# Meeting a Helix That Is Greasy and Charged at Once

The target is a YCII-related domain-containing protein from Acidobacteriaceae, and the binder is a minibinder of 90 residues. The site poses a mixed chemical problem. One target helix offers small greasy side chains, but lysines, a glutamate and glutamines sit among them. Nearby, a second greasy patch draws on the same helix, a loop and the strands. A binder must cover the grease without stranding the charges.

Everything below, structures and outcomes alike, is computed by a model and not measured at a bench; whether any of these designs really binds is unknown.

Target sequence: MKHYAMIFYPTRTLTPEEIQQRKVEIAVWVKQVQEMGVSLDPRGFGQPTANLSARGGEIVSQENSGGPTFSNIVFFDSSSEDQAMHIAKTHPGLRYGVTLVMREWTSPLETPAAP

Starting binder sequence: GFLDFKDVPFKEDMSEEDLKKLVIEVYKKYELNKKMKKEKKKFSEEEWEELYKKYEEEGELYFKFLKKVSSDPGEIIKILFYALAFEDYF

Co-folded model of the target and the binder:
Amino acid sequence: MKHYAMIFYPTRTLTPEEIQQRKVEIAVWVKQVQEMGVSLDPRGFGQPTANLSARGGEIVSQENSGGPTFSNIVFFDSSSEDQAMHIAKTHPGLRYGVTLVMREWTSPLETPAAP
Amino acid sequence: GFLDFKDVPFKEDMSEEDLKKLVIEVYKKYELNKKMKKEKKKFSEEEWEELYKKYEEEGELYFKFLKKVSSDPGEIIKILFYALAFEDYF
Repeated sequence: MKHYAMIFYPTRTLTPEEIQQRKVEIAVWVKQVQEMGVSLDPRGFGQPTANLSARGGEIVSQENSGGPTFSNIVFFDSSSEDQAMHIAKTHPGLRYGVTLVMREWTSPLETPAAP
Repeated sequence: GFLDFKDVPFKEDMSEEDLKKLVIEVYKKYELNKKMKKEKKKFSEEEWEELYKKYEEEGELYFKFLKKVSSDPGEIIKILFYALAFEDYF
């Protein structure tokens, strides 16, 4: 079982029709993925709360970040790389000006329980 | 209102016209509620009229596309609730 994250970068503004069409297509896609037995864990993201760095021995905070960012991340687990790729390739956002980056992730804090 | 999925007055033998009205009403109520939670100020009468008109038009488009993915009223209602529940997260 591997952990995946799909990261969505919107690249254009959608028309009102495109917005409603995408909503329906996403709902169908979610239903299809759930029927595969895959649990989706979506997270939405707004503008950055803070942008912190160190400069000359001081912590610098930028309160206004206008740079490009991702809109959301969807996490899911799968034991099949082919299944994970299929889930990503069928996401409707690809038809609506979204760049999708999928990465596997791991955590050193995940310790298998032993009896 | 119709914010609880269990309270939606759905019938399996609904006419297409009745189903359309139901979809639009559920969409409008959901979007208005979301807008009120997001905004901190009270809306003027003119602002309310603009929002009602906007969400009615959006609801009509929404129903148009729901019909393209299914002809079964029960499935359309299920897809409607999926789309409303997960709209901003996928």

In the starting design, helix 2 of the binder lies along the target's helix: L61 touches E17 and Q20, F65 covers Q20, Q21 and V24, and K64 pairs with E17. Helix 3 brings E75 to K31 and E87 to K23, both as salt bridges. The tail ends in Y89, beside P42 and G44, and F90, among I26, W29, V30, L40, P42 and V74. Each variant below changes the best design so far, and its replacements are kept only if it becomes the new best.

## Helix 2 and the start of the tail

The first variant is V69K/D88Q. Binder V69, on helix 2, rests against the target's V24 and V28, while D88, in the tail, makes only slight contact with G44. Predicted binding is unchanged, and the starting design stays the best so far. K69 still lies against V24 and V28, and Q88 has no lasting partner. The carbon chain of lysine is probably greasy enough to stand in for valine here.

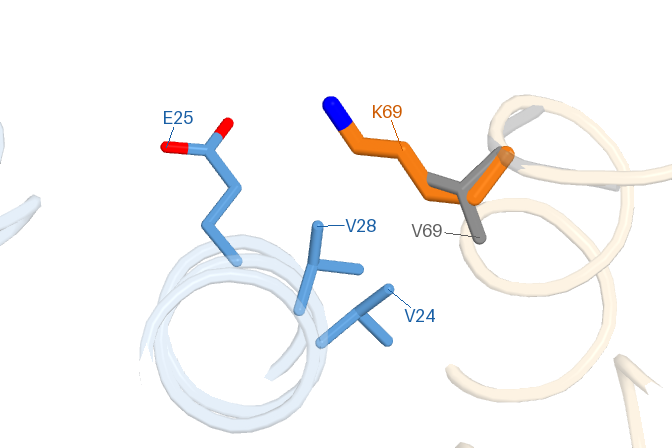
Close-up of V69K near target residues V24, E25 and V28, with the old side chain gray, the new one orange and the target blue. Only one of the repeated predictions is pictured each time, with dashes for its possible hydrogen bonds; the discussion ignores those that don't recur across predictions.

The next variant is L61I/E87G. On helix 2, L61 touches the target's E17 and Q20; on helix 3, E87 lies against K23 and forms a salt bridge with it. Predicted binding is greatly improved, and this variant becomes the best design so far. I61 keeps both of its predecessor's contacts, while G87 hardly reaches the target. Binder D88 now forms a salt bridge with K23, which may make up for the lost glutamate. Y62 also gains contact with Q20, and Y82 with V30, though Y82 loses its hydrogen bond to Q34. The two replacements arrive together, so neither can claim the gain.

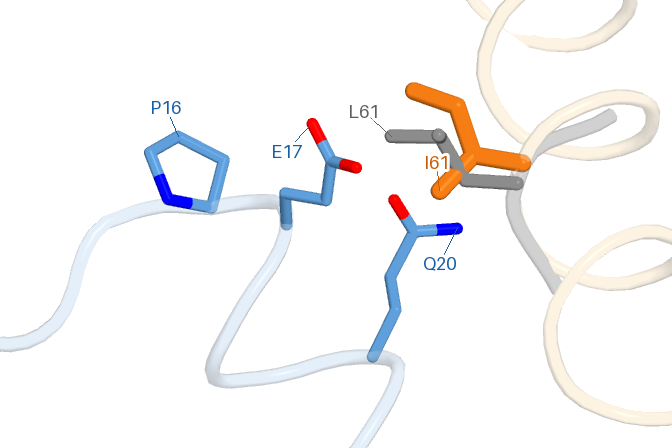
Close-up of L61I near target residues P16, E17 and Q20.

## The strand edge at binder position 89

Now comes E58S/E75D/I79N/Y89M. E58 hydrogen-bonds to Q20 through its backbone, E75 pairs with K31, and I79 grazes V24, A27 and V28. Y89 covers P42 and G44, and its backbone hydrogen-bonds to N72. By the score this variant is far inferior, and it is set aside. D75 keeps the salt bridge and N79 finds a hydrogen bond to K31, but M89 holds only P42. Losing the tyrosine ring and the backbone bond to N72 may explain part of the drop, though four replacements cannot be untangled.

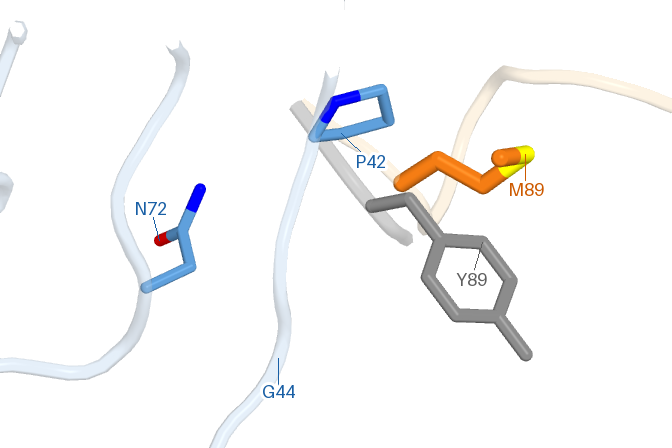
Close-up of Y89M near target residues P42, G44 and N72.

The variant I79L/Y89H returns to the same two positions: I79, with its light contacts on the target's helix, and Y89, with P42, G44 and the backbone bond to N72. Predicted binding is reduced, so the best design stands. L79 sits more firmly against A27 and V28. H89 keeps the backbone bond but no longer covers P42 or G44. Histidine is smaller and more polar than tyrosine, which probably suits this edge less well.

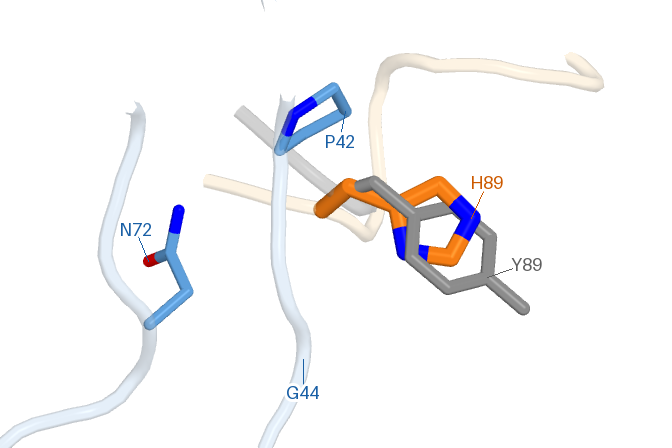
Close-up of Y89H near target residues P42, G44 and N72.

In E58Y/Y89F, a tyrosine takes the place of E58, whose backbone bonds to Q20, and a phenylalanine that of Y89, which covers P42 and G44. This variant is inferior by the score and is not kept. Y58 reaches P16, E17 and Q20, and F89 retains G44 and the backbone bond to N72 but loses P42. Elsewhere, binder K64 lets go of E17, and binder K34 comes close to the target's K23, which carries the same charge. These shifts fit a loss, but they don't show which replacement causes it.

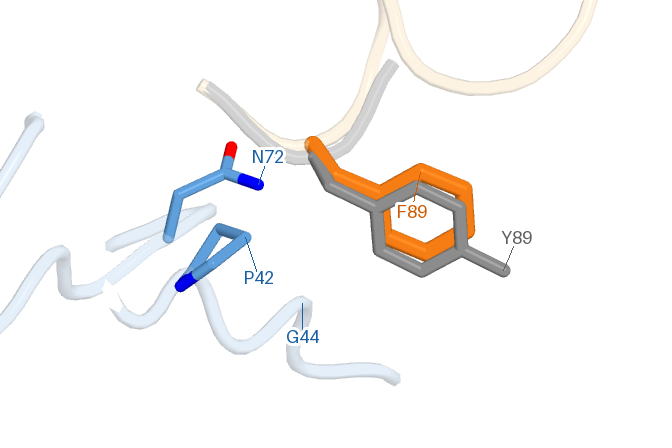
Close-up of Y89F near target residues P42, G44 and N72.

## Position 65 and the end of the tail

E58F/F65M alters two neighbors on helix 2: E58, with its backbone bond to Q20, and F65, which covers E17, Q20, Q21 and V24. Predicted binding is about the same, and the best design is retained. F58 lies against P16 and Q20. M65 keeps Q21 and V24 and adds E25, but gives up E17 and Q20. The salt bridge between K64 and E17 is lost here too, so that loss alone need not lower the prediction. Methionine is flexible and greasy, and may replace much of the ring's cover.

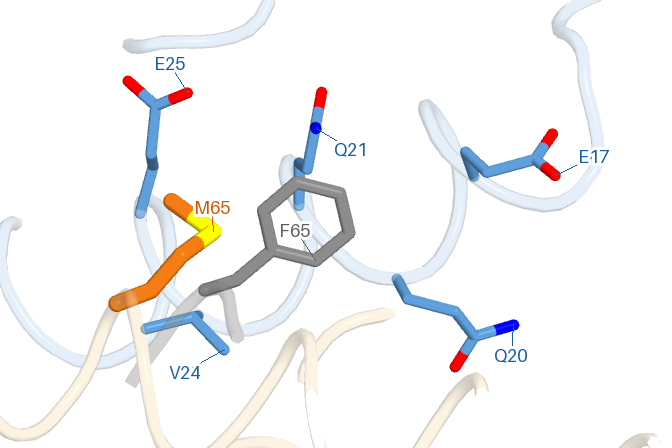
Close-up of F65M near target residues E17, Q20, Q21, V24 and E25.

The variant I79E/A83V/D88E/F90D spans helix 3 and the tail. I79 grazes the target's helix, A83 touches K23, and D88 pairs with K23 while its backbone bonds to N72. F90 covers I26, V30, L40, P42 and V74, and its backbone bonds to H91. The outcome is a large drop in predicted binding, and nothing is carried forward. The model cannot place this variant reliably, so it offers no new contacts to read. A likely contributor is D90, which puts a charge where a greasy ring had been.

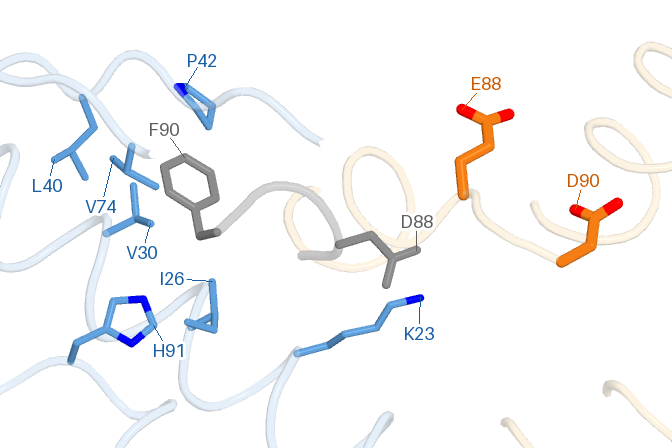
Close-up of F90D and D88E, with the variant laid onto the earlier design's pose, near target residues K23, I26, V30, L40, P42, V74 and H91.

V26L/I61E/F65K/F90L begins with V26 on helix 1, which has no lasting contact with the target. I61 touches E17 and Q20, F65 covers those two along with Q21 and V24, and F90 fills the greasy patch. Predicted binding is much reduced, and the best design stays. K65 gains a salt bridge with E17 and a hydrogen bond to Q20 but leaves V24. L90 holds I26, P42, V74 and the backbone bond to H91. E61 is left with only a light touch on Q20, perhaps because its charge matches that of nearby E17.

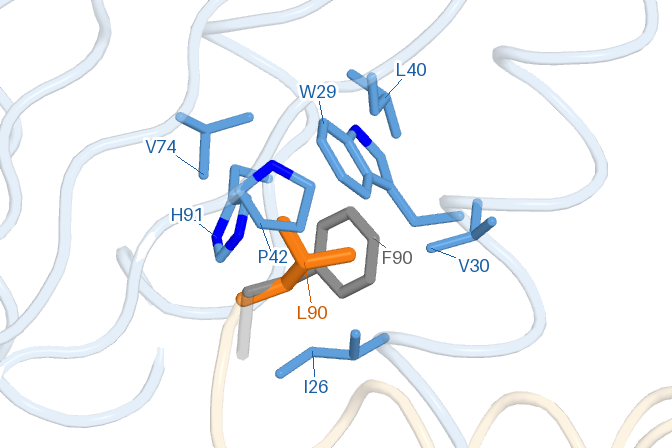
Close-up of F90L near target residues I26, W29, V30, L40, P42, V74 and H91.

With E75R/F90I, the replaced residues are E75, which pairs with K31, and F90, which covers I26, V30, L40, P42 and V74 and bonds to H91 through its backbone. By the score the variant is far inferior, and it is dropped. I90 reaches I26, W29, P42, V74 and H91 but loses V30, L40 and the backbone bond. R75 now sits near K31, and two positive charges in place of a salt bridge are a plausible reason for the fall.

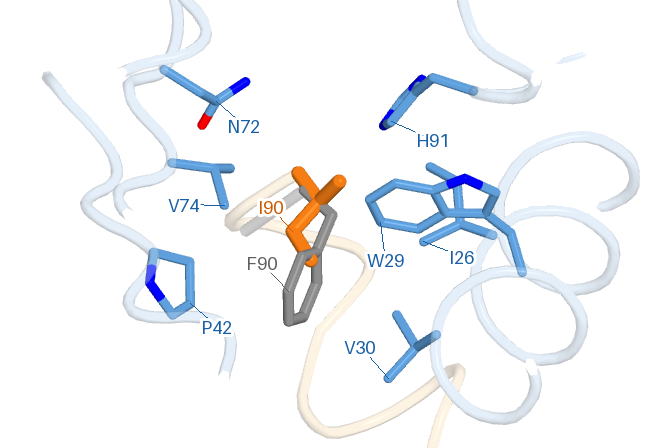
Close-up of F90I near target residues I26, W29, V30, P42, N72, V74 and H91.

## Position 62 beside Q20

E58S/Y62K changes two residues on helix 2. The backbone of E58 bonds to Q20, and Y62 lies against Q20 and V24. Predicted binding falls sharply, and the best design is unchanged. S58 has no lasting contact; K62 hydrogen-bonds to Q20 but leaves V24. Lysine also adds positive charge to a region that already holds the target's K23, which may count against it, although the model shows no direct clash.

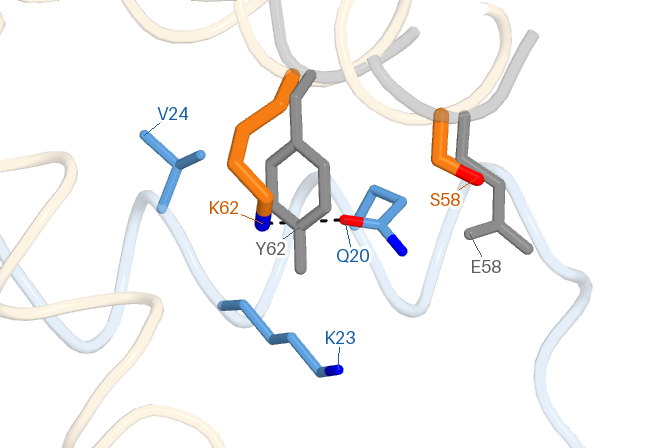
Close-up of Y62K and E58S near target residues Q20, K23 and V24.

Y62N/K78L/F86Y/F90L combines four replacements. Y62 touches Q20 and V24, and F90 covers I26, V30, L40, P42 and V74, with a backbone bond to H91. K78 and F86, both on helix 3, have no lasting contacts. Predicted binding is improved, and this variant becomes the best design so far. N62 hydrogen-bonds to Q20, Y86 touches V30, and L78 just reaches K31. L90 keeps I26, P42 and V74 and adds W29. The gain comes despite losses, among them the salt bridge between E75 and K31. Better greasy cover from L90 and Y86 may contribute, but the credit belongs to the set.

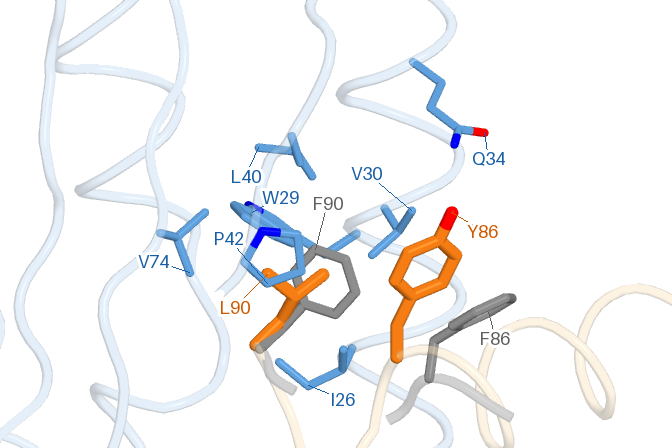
Close-up of F90L and F86Y near target residues I26, W29, V30, Q34, L40, P42 and V74.

## Helix 3 along K31

In E58Q/L78R, both starting residues have weak contacts: E58 with Q20, and L78 with K31. Predicted binding is far lower, and neither replacement is kept. The model finds no dependable placement, so the contacts cannot explain the result. One possibility is that R78 brings a second positive charge toward K31.

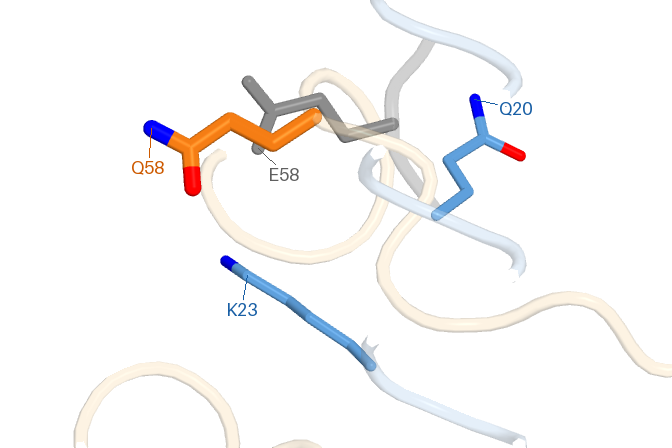
Close-up of E58Q near target residues Q20 and K23.

The variant N62E/L66M/I79V/A83T covers more ground. N62 hydrogen-bonds to Q20, L66 touches V24, I79 lies against K31, and A83 meets K23. It proves inferior by the score, and the best design remains. E62 now lies against Q20 and V24, M66 keeps V24, and T83 adds V24 and A27 to K23. V79 loses K31, while F65 and V69 each give up a contact. With gains and losses on both sides, the contacts do not settle the cause.

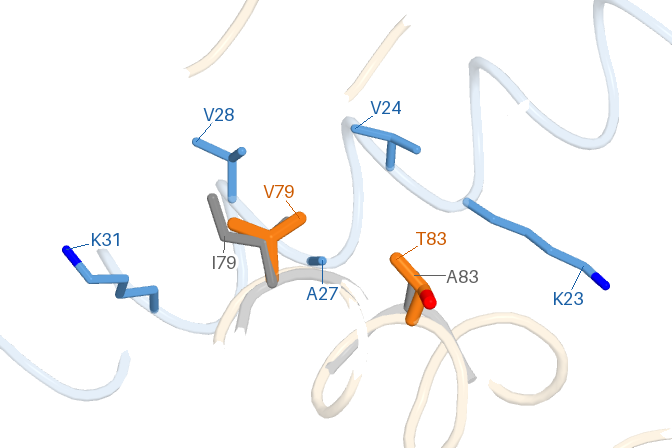
Close-up of A83T and I79V near target residues K23, V24, A27, V28 and K31.

K42E/I79L pairs a loop residue that has no lasting contact, K42, with I79, which touches K31. Predicted binding is essentially unchanged, so the best design is kept. E42 still meets nothing, L79 moves onto A27 and V28, and E75 recovers its salt bridge with K31. Leucine and isoleucine are alike in size and greasiness, which probably explains the small effect.

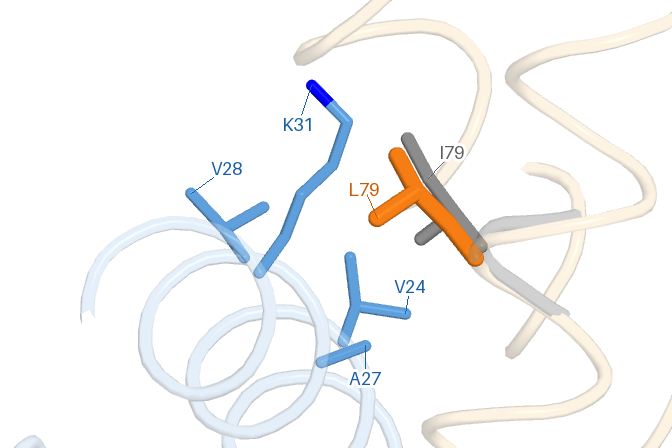
Close-up of I79L near target residues V24, A27, V28 and K31.

## Position 65 over V24

Y52E/F65Y joins Y52, which has no lasting contact with the target, to F65, which covers Q20, Q21 and V24. The prediction is much poorer, and the variant is set aside. Y65 keeps Q21 and V24 but loses Q20, while I61 leaves E17 and I79 leaves K31. Tyrosine adds a polar hydroxyl to a ring that sits against greasy V24, a possible cost.

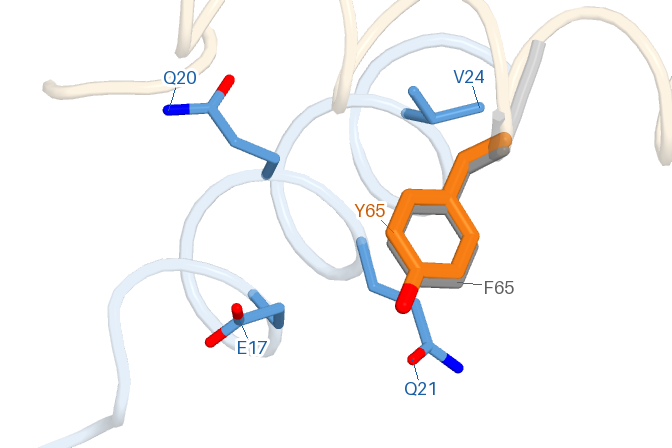
Close-up of F65Y near target residues E17, Q20, Q21 and V24.

The same tyrosine appears in K20R/F65Y, this time alongside a change on helix 1 at K20, which does not engage the target. F65 again starts on Q20, Q21 and V24. Predicted binding is again greatly reduced, and the best design holds. No reliable placement emerges, so there are no contacts to compare. The added hydroxyl remains a reasonable suspect.

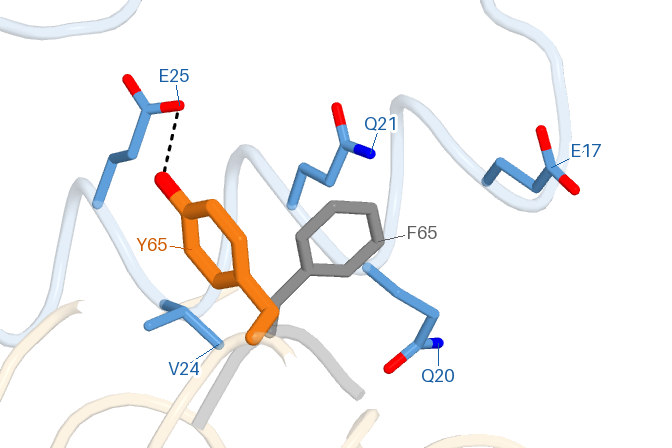
Close-up of F65Y near target residues E17, Q20, Q21, V24 and E25.

In Y30F/F65Y, Y30 has no lasting target contact, and F65 has the same three partners as before. This variant too is far inferior by the score, and it goes no further. Y65 keeps V24 and gains a hydrogen bond to E25, but loses Q20 and Q21. Three different partners for F65Y all accompany a large drop, which points to the tyrosine, though it is never tested alone.

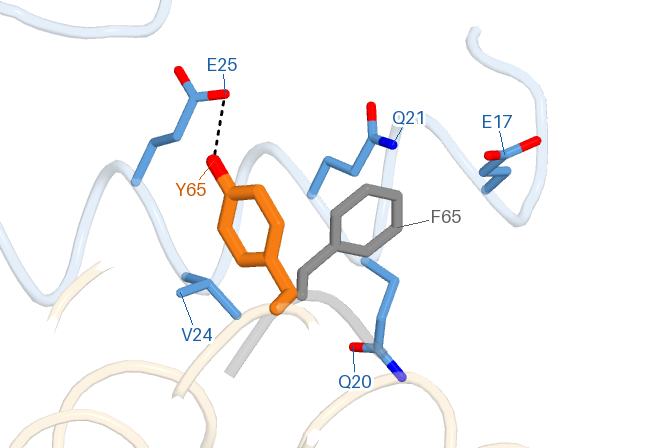
Close-up of F65Y near target residues E17, Q20, Q21, V24 and E25.

## The tail and helix 3 together

E58T/I79M/Y86V/L90T replaces E58, lightly placed by Q20; I79, on K31; Y86, on V30; and L90, which covers I26, W29, P42 and V74. Predicted binding drops steeply, and the best design is untouched. The model again gives no trustworthy placement. Threonine is smaller and more polar than leucine, so T90 probably covers the greasy patch poorly, but the other replacements may matter as well.

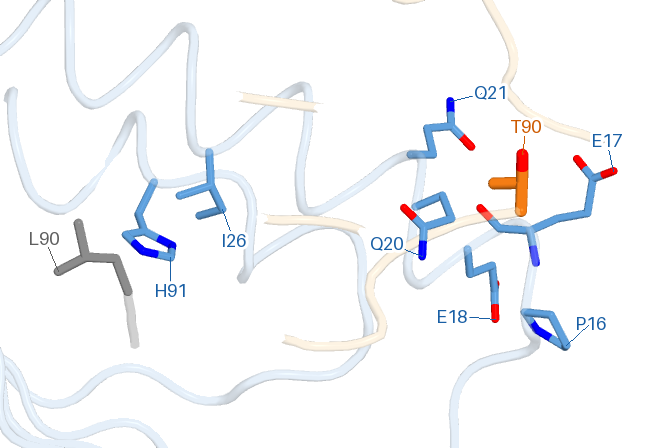
Close-up of L90T, with the variant laid onto the earlier design's pose, near target residues P16, E17, E18, Q20, Q21, I26 and H91.

Y30F/N62F/L78E/G87E starts from Y30, with no lasting contact; N62, hydrogen-bonded to Q20; L78, just reaching K31; and G87, whose backbone bonds to R22. Predicted binding stays level, and the variant does not displace the best design. F62 lies against Q20 and V24, E78 pairs with K31, and E87 pairs with K23. E75 also regains K31. These opposite charges are well matched, yet they bring no predicted gain, and the contacts do not say why.

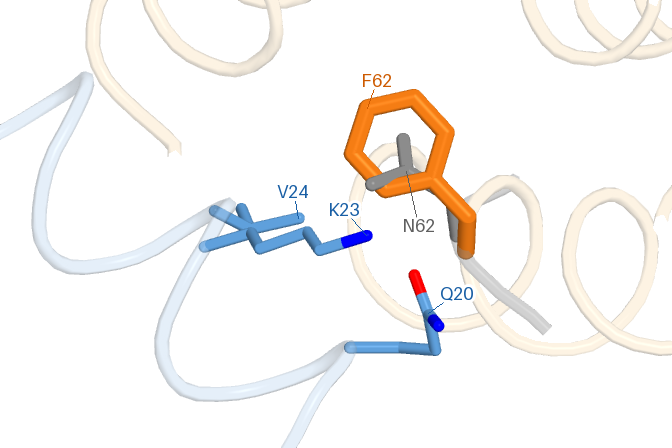
Close-up of N62F near target residues Q20, K23 and V24.

The overall best is therefore the Y62N/K78L/F86Y/F90L variant, which also carries L61I/E87G. Its predicted binding is far better than that of the starting design.

Final binder sequence: GFLDFKDVPFKEDMSEEDLKKLVIEVYKKYELNKKMKKEKKKFSEEEWEELYKKYEEEGEINFKFLKKVSSDPGEIILILFYALAYGDYL

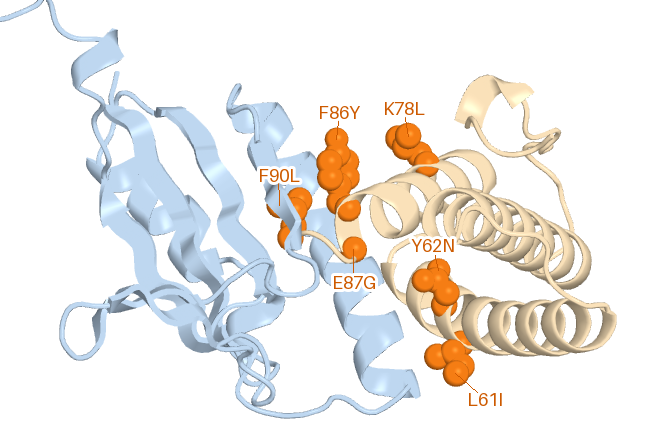
The whole final complex, with the target pale blue, the binder pale orange and the side chains that differ from the start shown as orange spheres.

## What this target wants from a binder

The predictions favor a greasy contact at position 65, where helix 2 meets V24 and the glutamines. Phenylalanine serves well, and methionine is tolerated in one pair. Tyrosine is best avoided, since it accompanies a large drop every time.

At position 90, the patch of I26, W29, P42 and V74 calls for a greasy side chain. Leucine belongs to the best design, though it also appears in a failing set. Aspartate and threonine occur only in sets that fall sharply, as does isoleucine, whose partner E75R may be to blame.

Position 89 favors tyrosine against P42 and G44; methionine, histidine and phenylalanine all come with losses. Position 61 favors isoleucine near E17 and Q20, and a glutamate there looks risky. At position 62, asparagine suits Q20 and phenylalanine is tolerated, while lysine and glutamate appear only in weaker sets.

Near K23 and K31, the predictions favor avoiding added positive charge: arginine at 75 or 78 accompanies a large drop. Acids can pair with these lysines, but more salt bridges do not guarantee a better prediction. Position 79 favors isoleucine or leucine, with polar replacements seen only in failing sets. Position 58 remains unclear, because each of its replacements arrives with others.